# Side-chain requirements of an antibody against a Methylobacterium DUF6894 protein

The site on this DUF6894 domain-containing protein from Methylobacterium posed a mixed chemical problem: arginines and lysines lay among leucines and methionines, across strands, loops and helices. The binder, an antibody Fv, therefore faced both positive charge and nonpolar surface. All structures and binding outcomes described here were computed, not measured.

Target sequence: MPTRLYRFHCTDGHDLVADLRGKRLPTVALVRMHAERVALKLMRGGGKLDWSAWQVDVYDATGRPVTSKPFTDLLR

Starting antibody: VH: EVQLVESGGGLVQPGGSLRLSCEASEITLSDYNMNWVRQAPGKGLEWVSIIVDVDNIHYADSVKGRFTISRDNSKNTMYLQMNSLRAEDTAVYYCARENEFDAFDFWGQGTLVTVSS VL: QSVLTQPPSVSAAPGQKVTISCSGSSSNIGSEDVSWYQQLPGTAPKLLIYDNNKRASGIPDRFSGSKSGTSATLGITGLQTGDEADYYCGTRDKTTPEDVFGGGTKLTVL

Residues were numbered sequentially along each chain, without an antibody numbering scheme. Each variant was built on and compared with the reference, the best design up to that point.

## 1. Heavy-chain position 33

Heavy-chain Asn33→Gln, in CDR-H1, was predicted to bind better and became the reference. Asparagine had only grazed target Gly22 and Arg24, whereas glutamine packed against Arg24 and hydrogen-bonded to its backbone, probably thanks to its extra methylene. A like-charge approach between heavy-chain Arg71 and target Arg24 also disappeared.

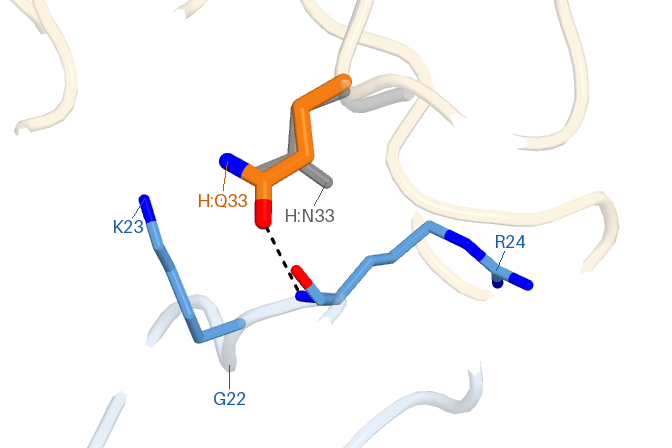
Heavy-chain Asn33→Gln beside target Gly22, Lys23 and Arg24, with the old side chain gray, the new one orange and target residues blue. Throughout, dashed lines are the polar contacts of just the one model drawn; the description keeps to bonds found in a majority of the models.

## 2. Heavy-chain positions 31 and 56

Together, heavy-chain Asp31→Glu (CDR-H1) and Asn56→His (CDR-H2) ranked lower and were discarded. Asp31 had made a backbone hydrogen bond with target Thr3, while Asn56 had contacted target Leu5 and hydrogen-bonded to the Arg21 backbone. The variant could not be placed reliably on the target, so neither larger side chain could be singled out.

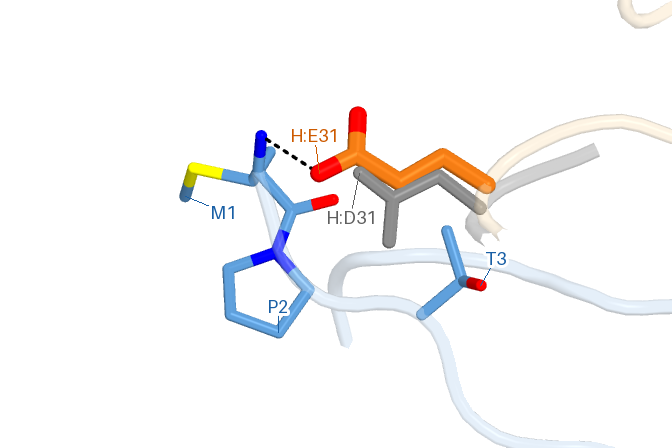
Heavy-chain Asp31→Glu near target Met1, Pro2 and Thr3.

## 3. Heavy-chain position 100

The predicted effect of heavy-chain Glu100→Trp, in CDR-H3, was positive, and the mutation was carried forward. The backbone hydrogen bond to target Lys23 survived, and the indole added packing against Thr3, Leu25, Pro26 and Leu30. This largely nonpolar patch apparently suited a ring better than a carboxylate. Heavy-chain Asp31 and Phe101 also gained contact with target Met1 and Met33, respectively.

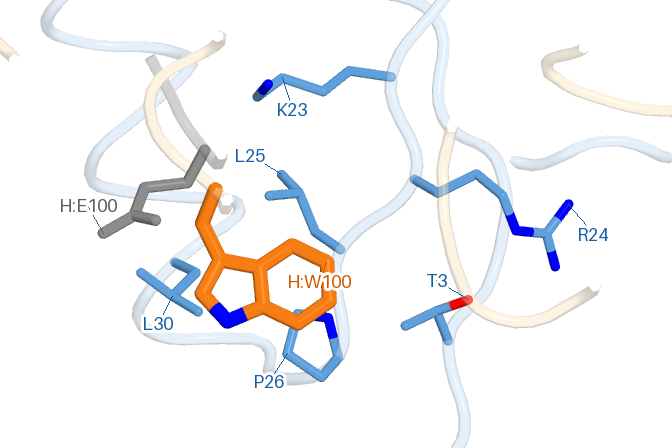
Heavy-chain Glu100→Trp among target Thr3, Lys23, Leu25, Pro26 and Leu30.

## 4. Heavy-chain position 102 and light-chain position 51

Combining heavy-chain Asp102→Asn (CDR-H3) with light-chain Asp51→Tyr (CDR-L2) gave a variant predicted to bind far worse, and it was dropped. The aspartates' salt bridges, to target Lys23 and Arg37 respectively, became hydrogen bonds. Tyrosine packed against Arg37, and heavy-chain Glu98 paired with target Lys23, but these gains seemingly could not replace the lost charges. Neither mutation's share was isolated.

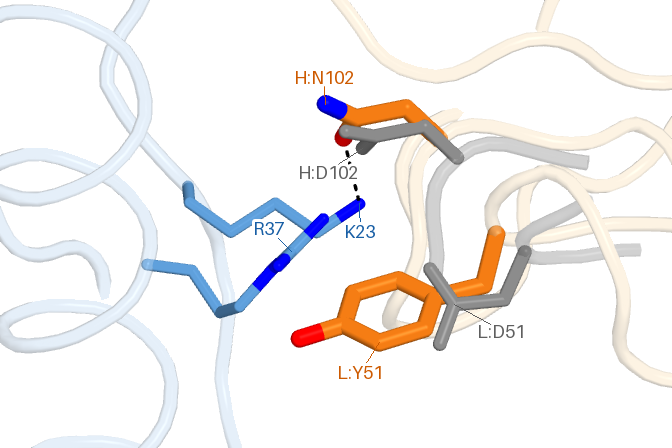
Heavy-chain Asp102→Asn and light-chain Asp51→Tyr with target Lys23 and Arg37.

## 5. Light-chain position 30

Light-chain Gly30→Asp, in CDR-L1, ranked about level with the reference and was not retained. A glancing contact with target Arg44 gave way to one with Gly45. The added carboxylate formed no salt bridge despite the basic helix nearby.

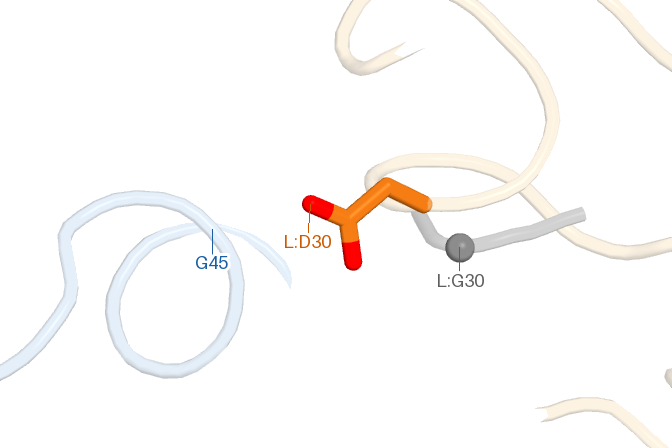
Light-chain Gly30→Asp near target Gly45.

## 6. Heavy-chain position 56

With heavy-chain Asn56→Ser, the design ranked higher and became the reference. Serine preserved the hydrogen bond to the target Arg21 backbone. Heavy-chain Val52 and His58 now packed against target Arg21, and heavy-chain Gln33 against target Lys23, suggesting that a smaller neutral side chain let its neighbors settle closer.

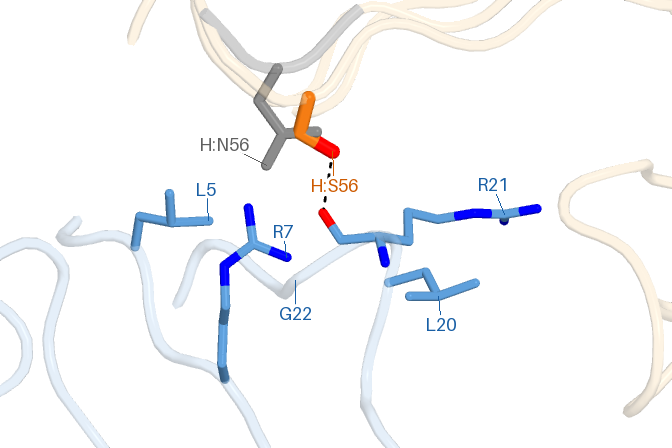
Heavy-chain Asn56→Ser near target Leu5, Arg7, Leu20 and Arg21.

## 7. Heavy-chain position 58 and light-chain position 96

Heavy-chain His58→Trp (CDR-H2) with light-chain Thr96→Asp (CDR-L3) was predicted to bind better, and both mutations were kept. Histidine had rested against target Arg21; tryptophan covered Leu20 as well. Threonine had brushed target Arg21, and aspartate made no persistent contact. Broader ring packing was a plausible explanation, although neither mutation was tested alone.

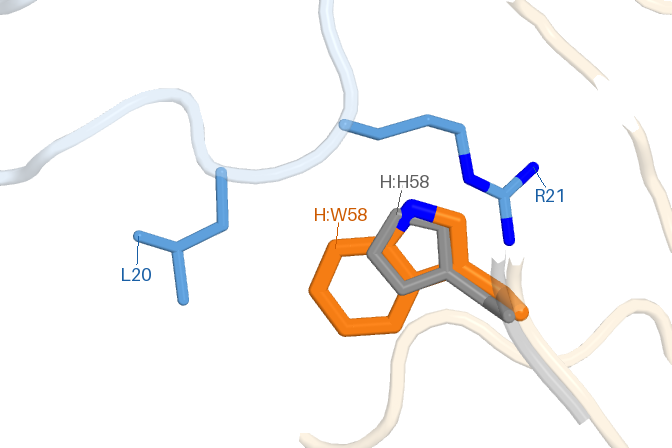
Heavy-chain His58→Trp beside target Leu20 and Arg21.

## 8. Light-chain positions 51 and 97

The joint predicted effect of light-chain Asp51→Asn and Pro97→Phe (CDR-L3) was neutral, so the reference stood. Asparagine lost the salt bridge to target Arg37, but heavy-chain Asp102 formed one instead, perhaps compensating. Phenylalanine kept proline's backbone hydrogen bond to target Arg21. Elsewhere, light-chain Arg92 stopped packing against target Arg21, and light-chain Ser31 gained a backbone hydrogen bond with target Arg44.

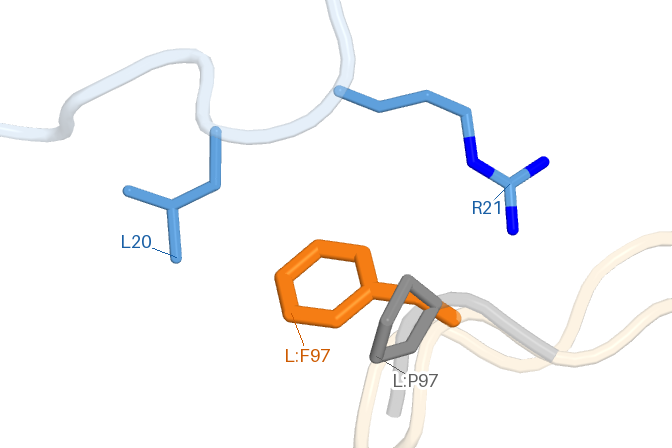
Light-chain Pro97→Phe beside target Leu20 and Arg21.

## 9. Heavy-chain position 102

Heavy-chain Asp102→Arg ranked far lower and was rejected. Aspartate had formed a salt bridge with target Lys23, whereas the arginine variant yielded no dependable binding geometry. Removing the acid and placing a bulky cation beside lysine probably explained the result, consistent with variant 4, which also lacked this aspartate.

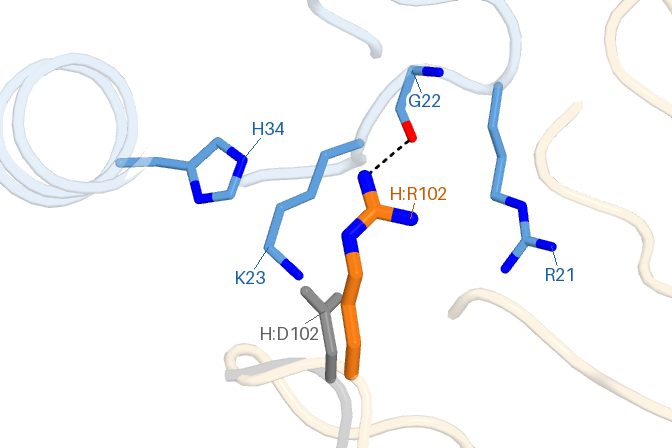
Heavy-chain Asp102→Arg near target Arg21, Gly22, Lys23 and His34.

## 10. Light-chain position 30

Light-chain Gly30→Ser left predicted binding essentially unchanged and was set aside. Like glycine, serine only skimmed target Arg44, although light-chain Lys94 gained a hydrogen bond to the target Lys41 backbone. As in variant 5, the position appeared peripheral.

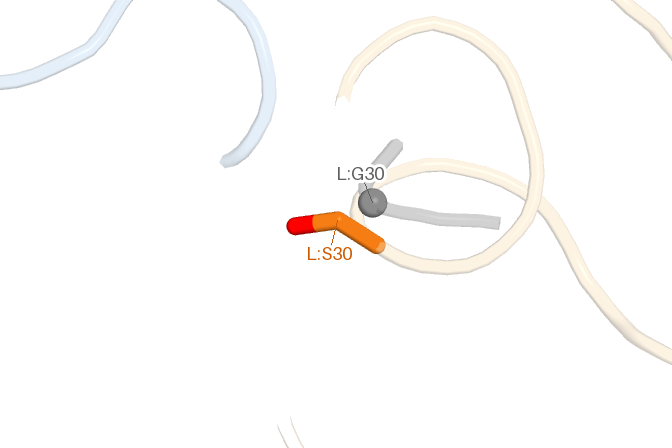
Light-chain Gly30→Ser, with no target residue close enough to be drawn.

## 11. Heavy-chain position 53

For heavy-chain Asp53→Leu, in CDR-H2, the predicted effect was strongly negative, and aspartate was retained. It had packed against target Leu5 and formed a salt bridge with Arg24; leucine scarcely reached either. New packing between heavy-chain Val52 and target Arg24 apparently could not offset the lost ion pair.

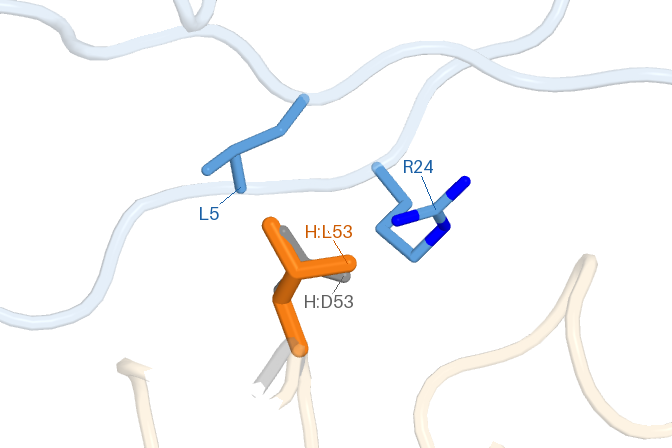
Heavy-chain Asp53→Leu near target Leu5 and Arg24.

## 12. Heavy-chain position 56

Heavy-chain Ser56→Asp was predicted to bind worse, and serine stayed. Aspartate gained a salt bridge with target Arg7 but gave up the hydrogen bond to the Arg21 backbone, while heavy-chain Asp53 lost its packing against target Leu5. The existing close fit seemed more valuable than another ion pair.

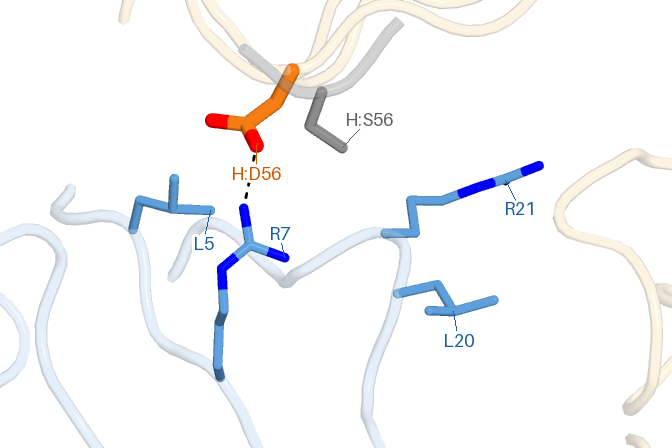
Heavy-chain Ser56→Asp near target Leu5, Arg7, Leu20 and Arg21.

## 13. Heavy-chain position 30

Heavy-chain Ser30→Pro, in CDR-H1, ranked neither higher nor lower and was not adopted. The backbone hydrogen bond to target Arg24 persisted, presumably through the residue's carbonyl, which proline also provides.

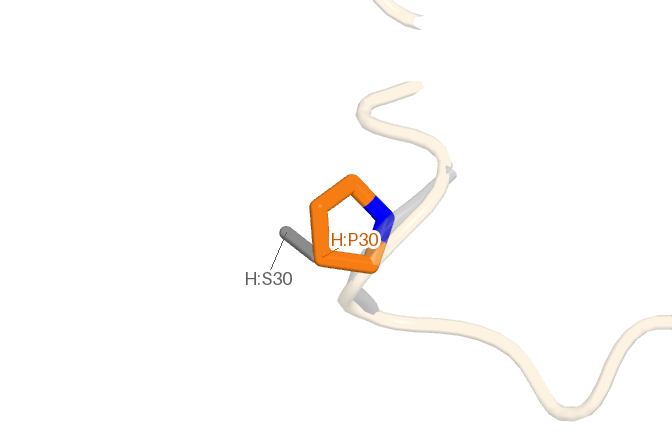
Heavy-chain Ser30→Pro, with no target residue within drawing range.

## 14. Heavy-chain position 50

Heavy-chain Ile50→Gln, in CDR-H2, had a negligible predicted effect, and isoleucine remained. Packing against target Arg21 was exchanged for a hydrogen bond to it. Arginine offers both an aliphatic stem and a polar tip, which may have made the two contacts comparable.

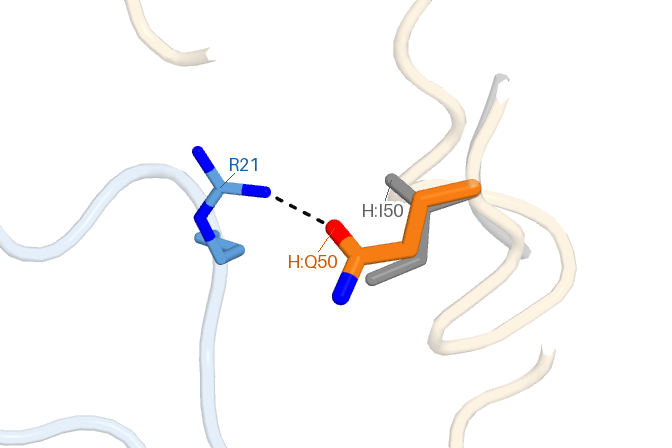
Heavy-chain Ile50→Gln beside target Arg21.

## 15. Heavy-chain position 99

Heavy-chain Asn99→Tyr, in CDR-H3, was predicted to bind much worse and was discarded. A marginal contact with target Lys23 became a backbone hydrogen bond, and heavy-chain Asp102 gained a salt bridge with target Lys41. However, heavy-chain Asp31, Trp100 and Phe101 lost their packing against target Met1, Thr3 and Met33, respectively. The ring probably displaced its neighbors, undoing contacts gained in variant 3.

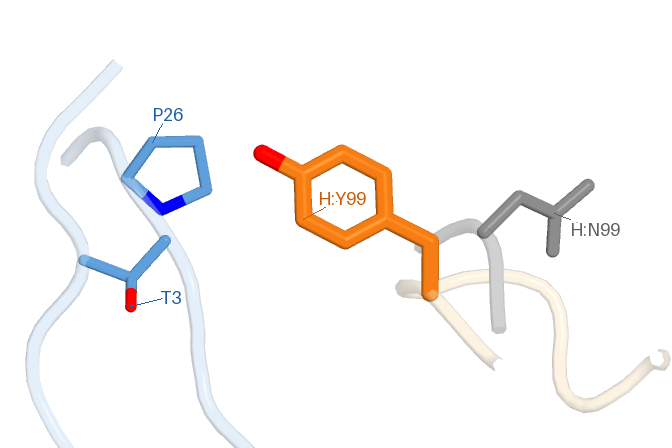
Heavy-chain Asn99→Tyr near target Thr3 and Pro26.

## 16. Light-chain position 31

Light-chain Ser31→Arg, in CDR-L1, ranked about the same and was not carried forward. Serine had lain loosely against target Lys41, Arg44 and Gly45; arginine made a backbone hydrogen bond with Arg44. This edge of the interface may have left the added charge room to avoid repulsion.

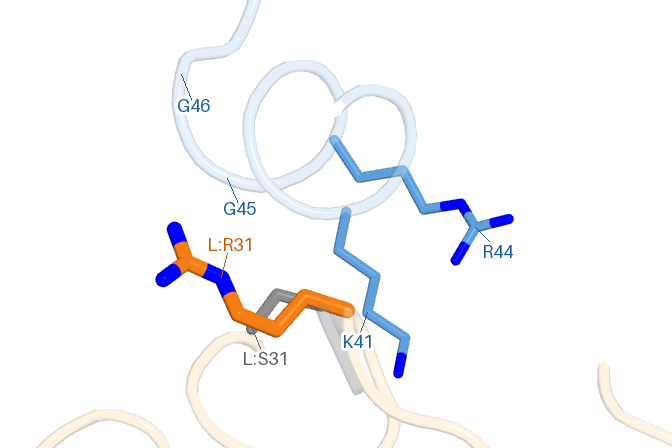
Light-chain Ser31→Arg near target Lys41, Arg44, Gly45 and Gly46.

## Final design and target preferences

The best design was variant 7, which carried heavy-chain Asn33→Gln, Asn56→Ser, His58→Trp and Glu100→Trp, plus light-chain Thr96→Asp. It ranked far higher than the starting antibody, and its interface was predicted with confidence.

Final antibody: VH: EVQLVESGGGLVQPGGSLRLSCEASEITLSDYQMNWVRQAPGKGLEWVSIIVDVDSIWYADSVKGRFTISRDNSKNTMYLQMNSLRAEDTAVYYCARENWFDAFDFWGQGTLVTVSS VL: QSVLTQPPSVSAAPGQKVTISCSGSSSNIGSEDVSWYQQLPGTAPKLLIYDNNKRASGIPDRFSGSKSGTSATLGITGLQTGDEADYYCGTRDKTDPEDVFGGGTKLTVL

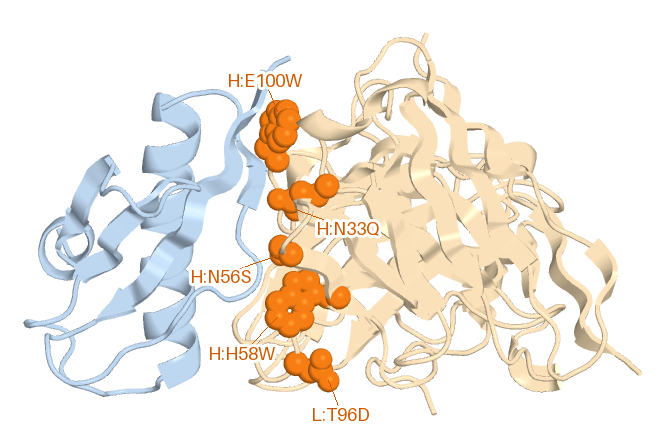
The final complex, with the target pale blue, the antibody pale orange and side chains differing from the start as orange spheres.

The predictions favored acids at established ion pairs, most clearly heavy-chain Asp53 against target Arg24 and heavy-chain Asp102 against target Lys23. Light-chain Glu32, Asp33 and Asp51 met the target's Arg37–Arg44 helix, and light-chain Asp99 met target Arg21; of these, only Asp51 was varied, and it proved replaceable in one paired variant.

They also favored a large aromatic at heavy-chain 100, over target Leu25, Pro26 and Leu30, and possibly at heavy-chain 58, over target Leu20 and Arg21. Neutral hydrogen bonding to the target backbone suited heavy-chain 33, where glutamine had the reach, and heavy-chain 56, where the small serine fitted best.

Heavy-chain 30 and 50 and light-chain 30 and 31 tolerated the mutations tried without predicted gain. The changes to avoid, according to the predictions, were removal of the acid at heavy-chain 53, charge reversal at heavy-chain 102, a bulky ring at heavy-chain 99 and an acid at heavy-chain 56.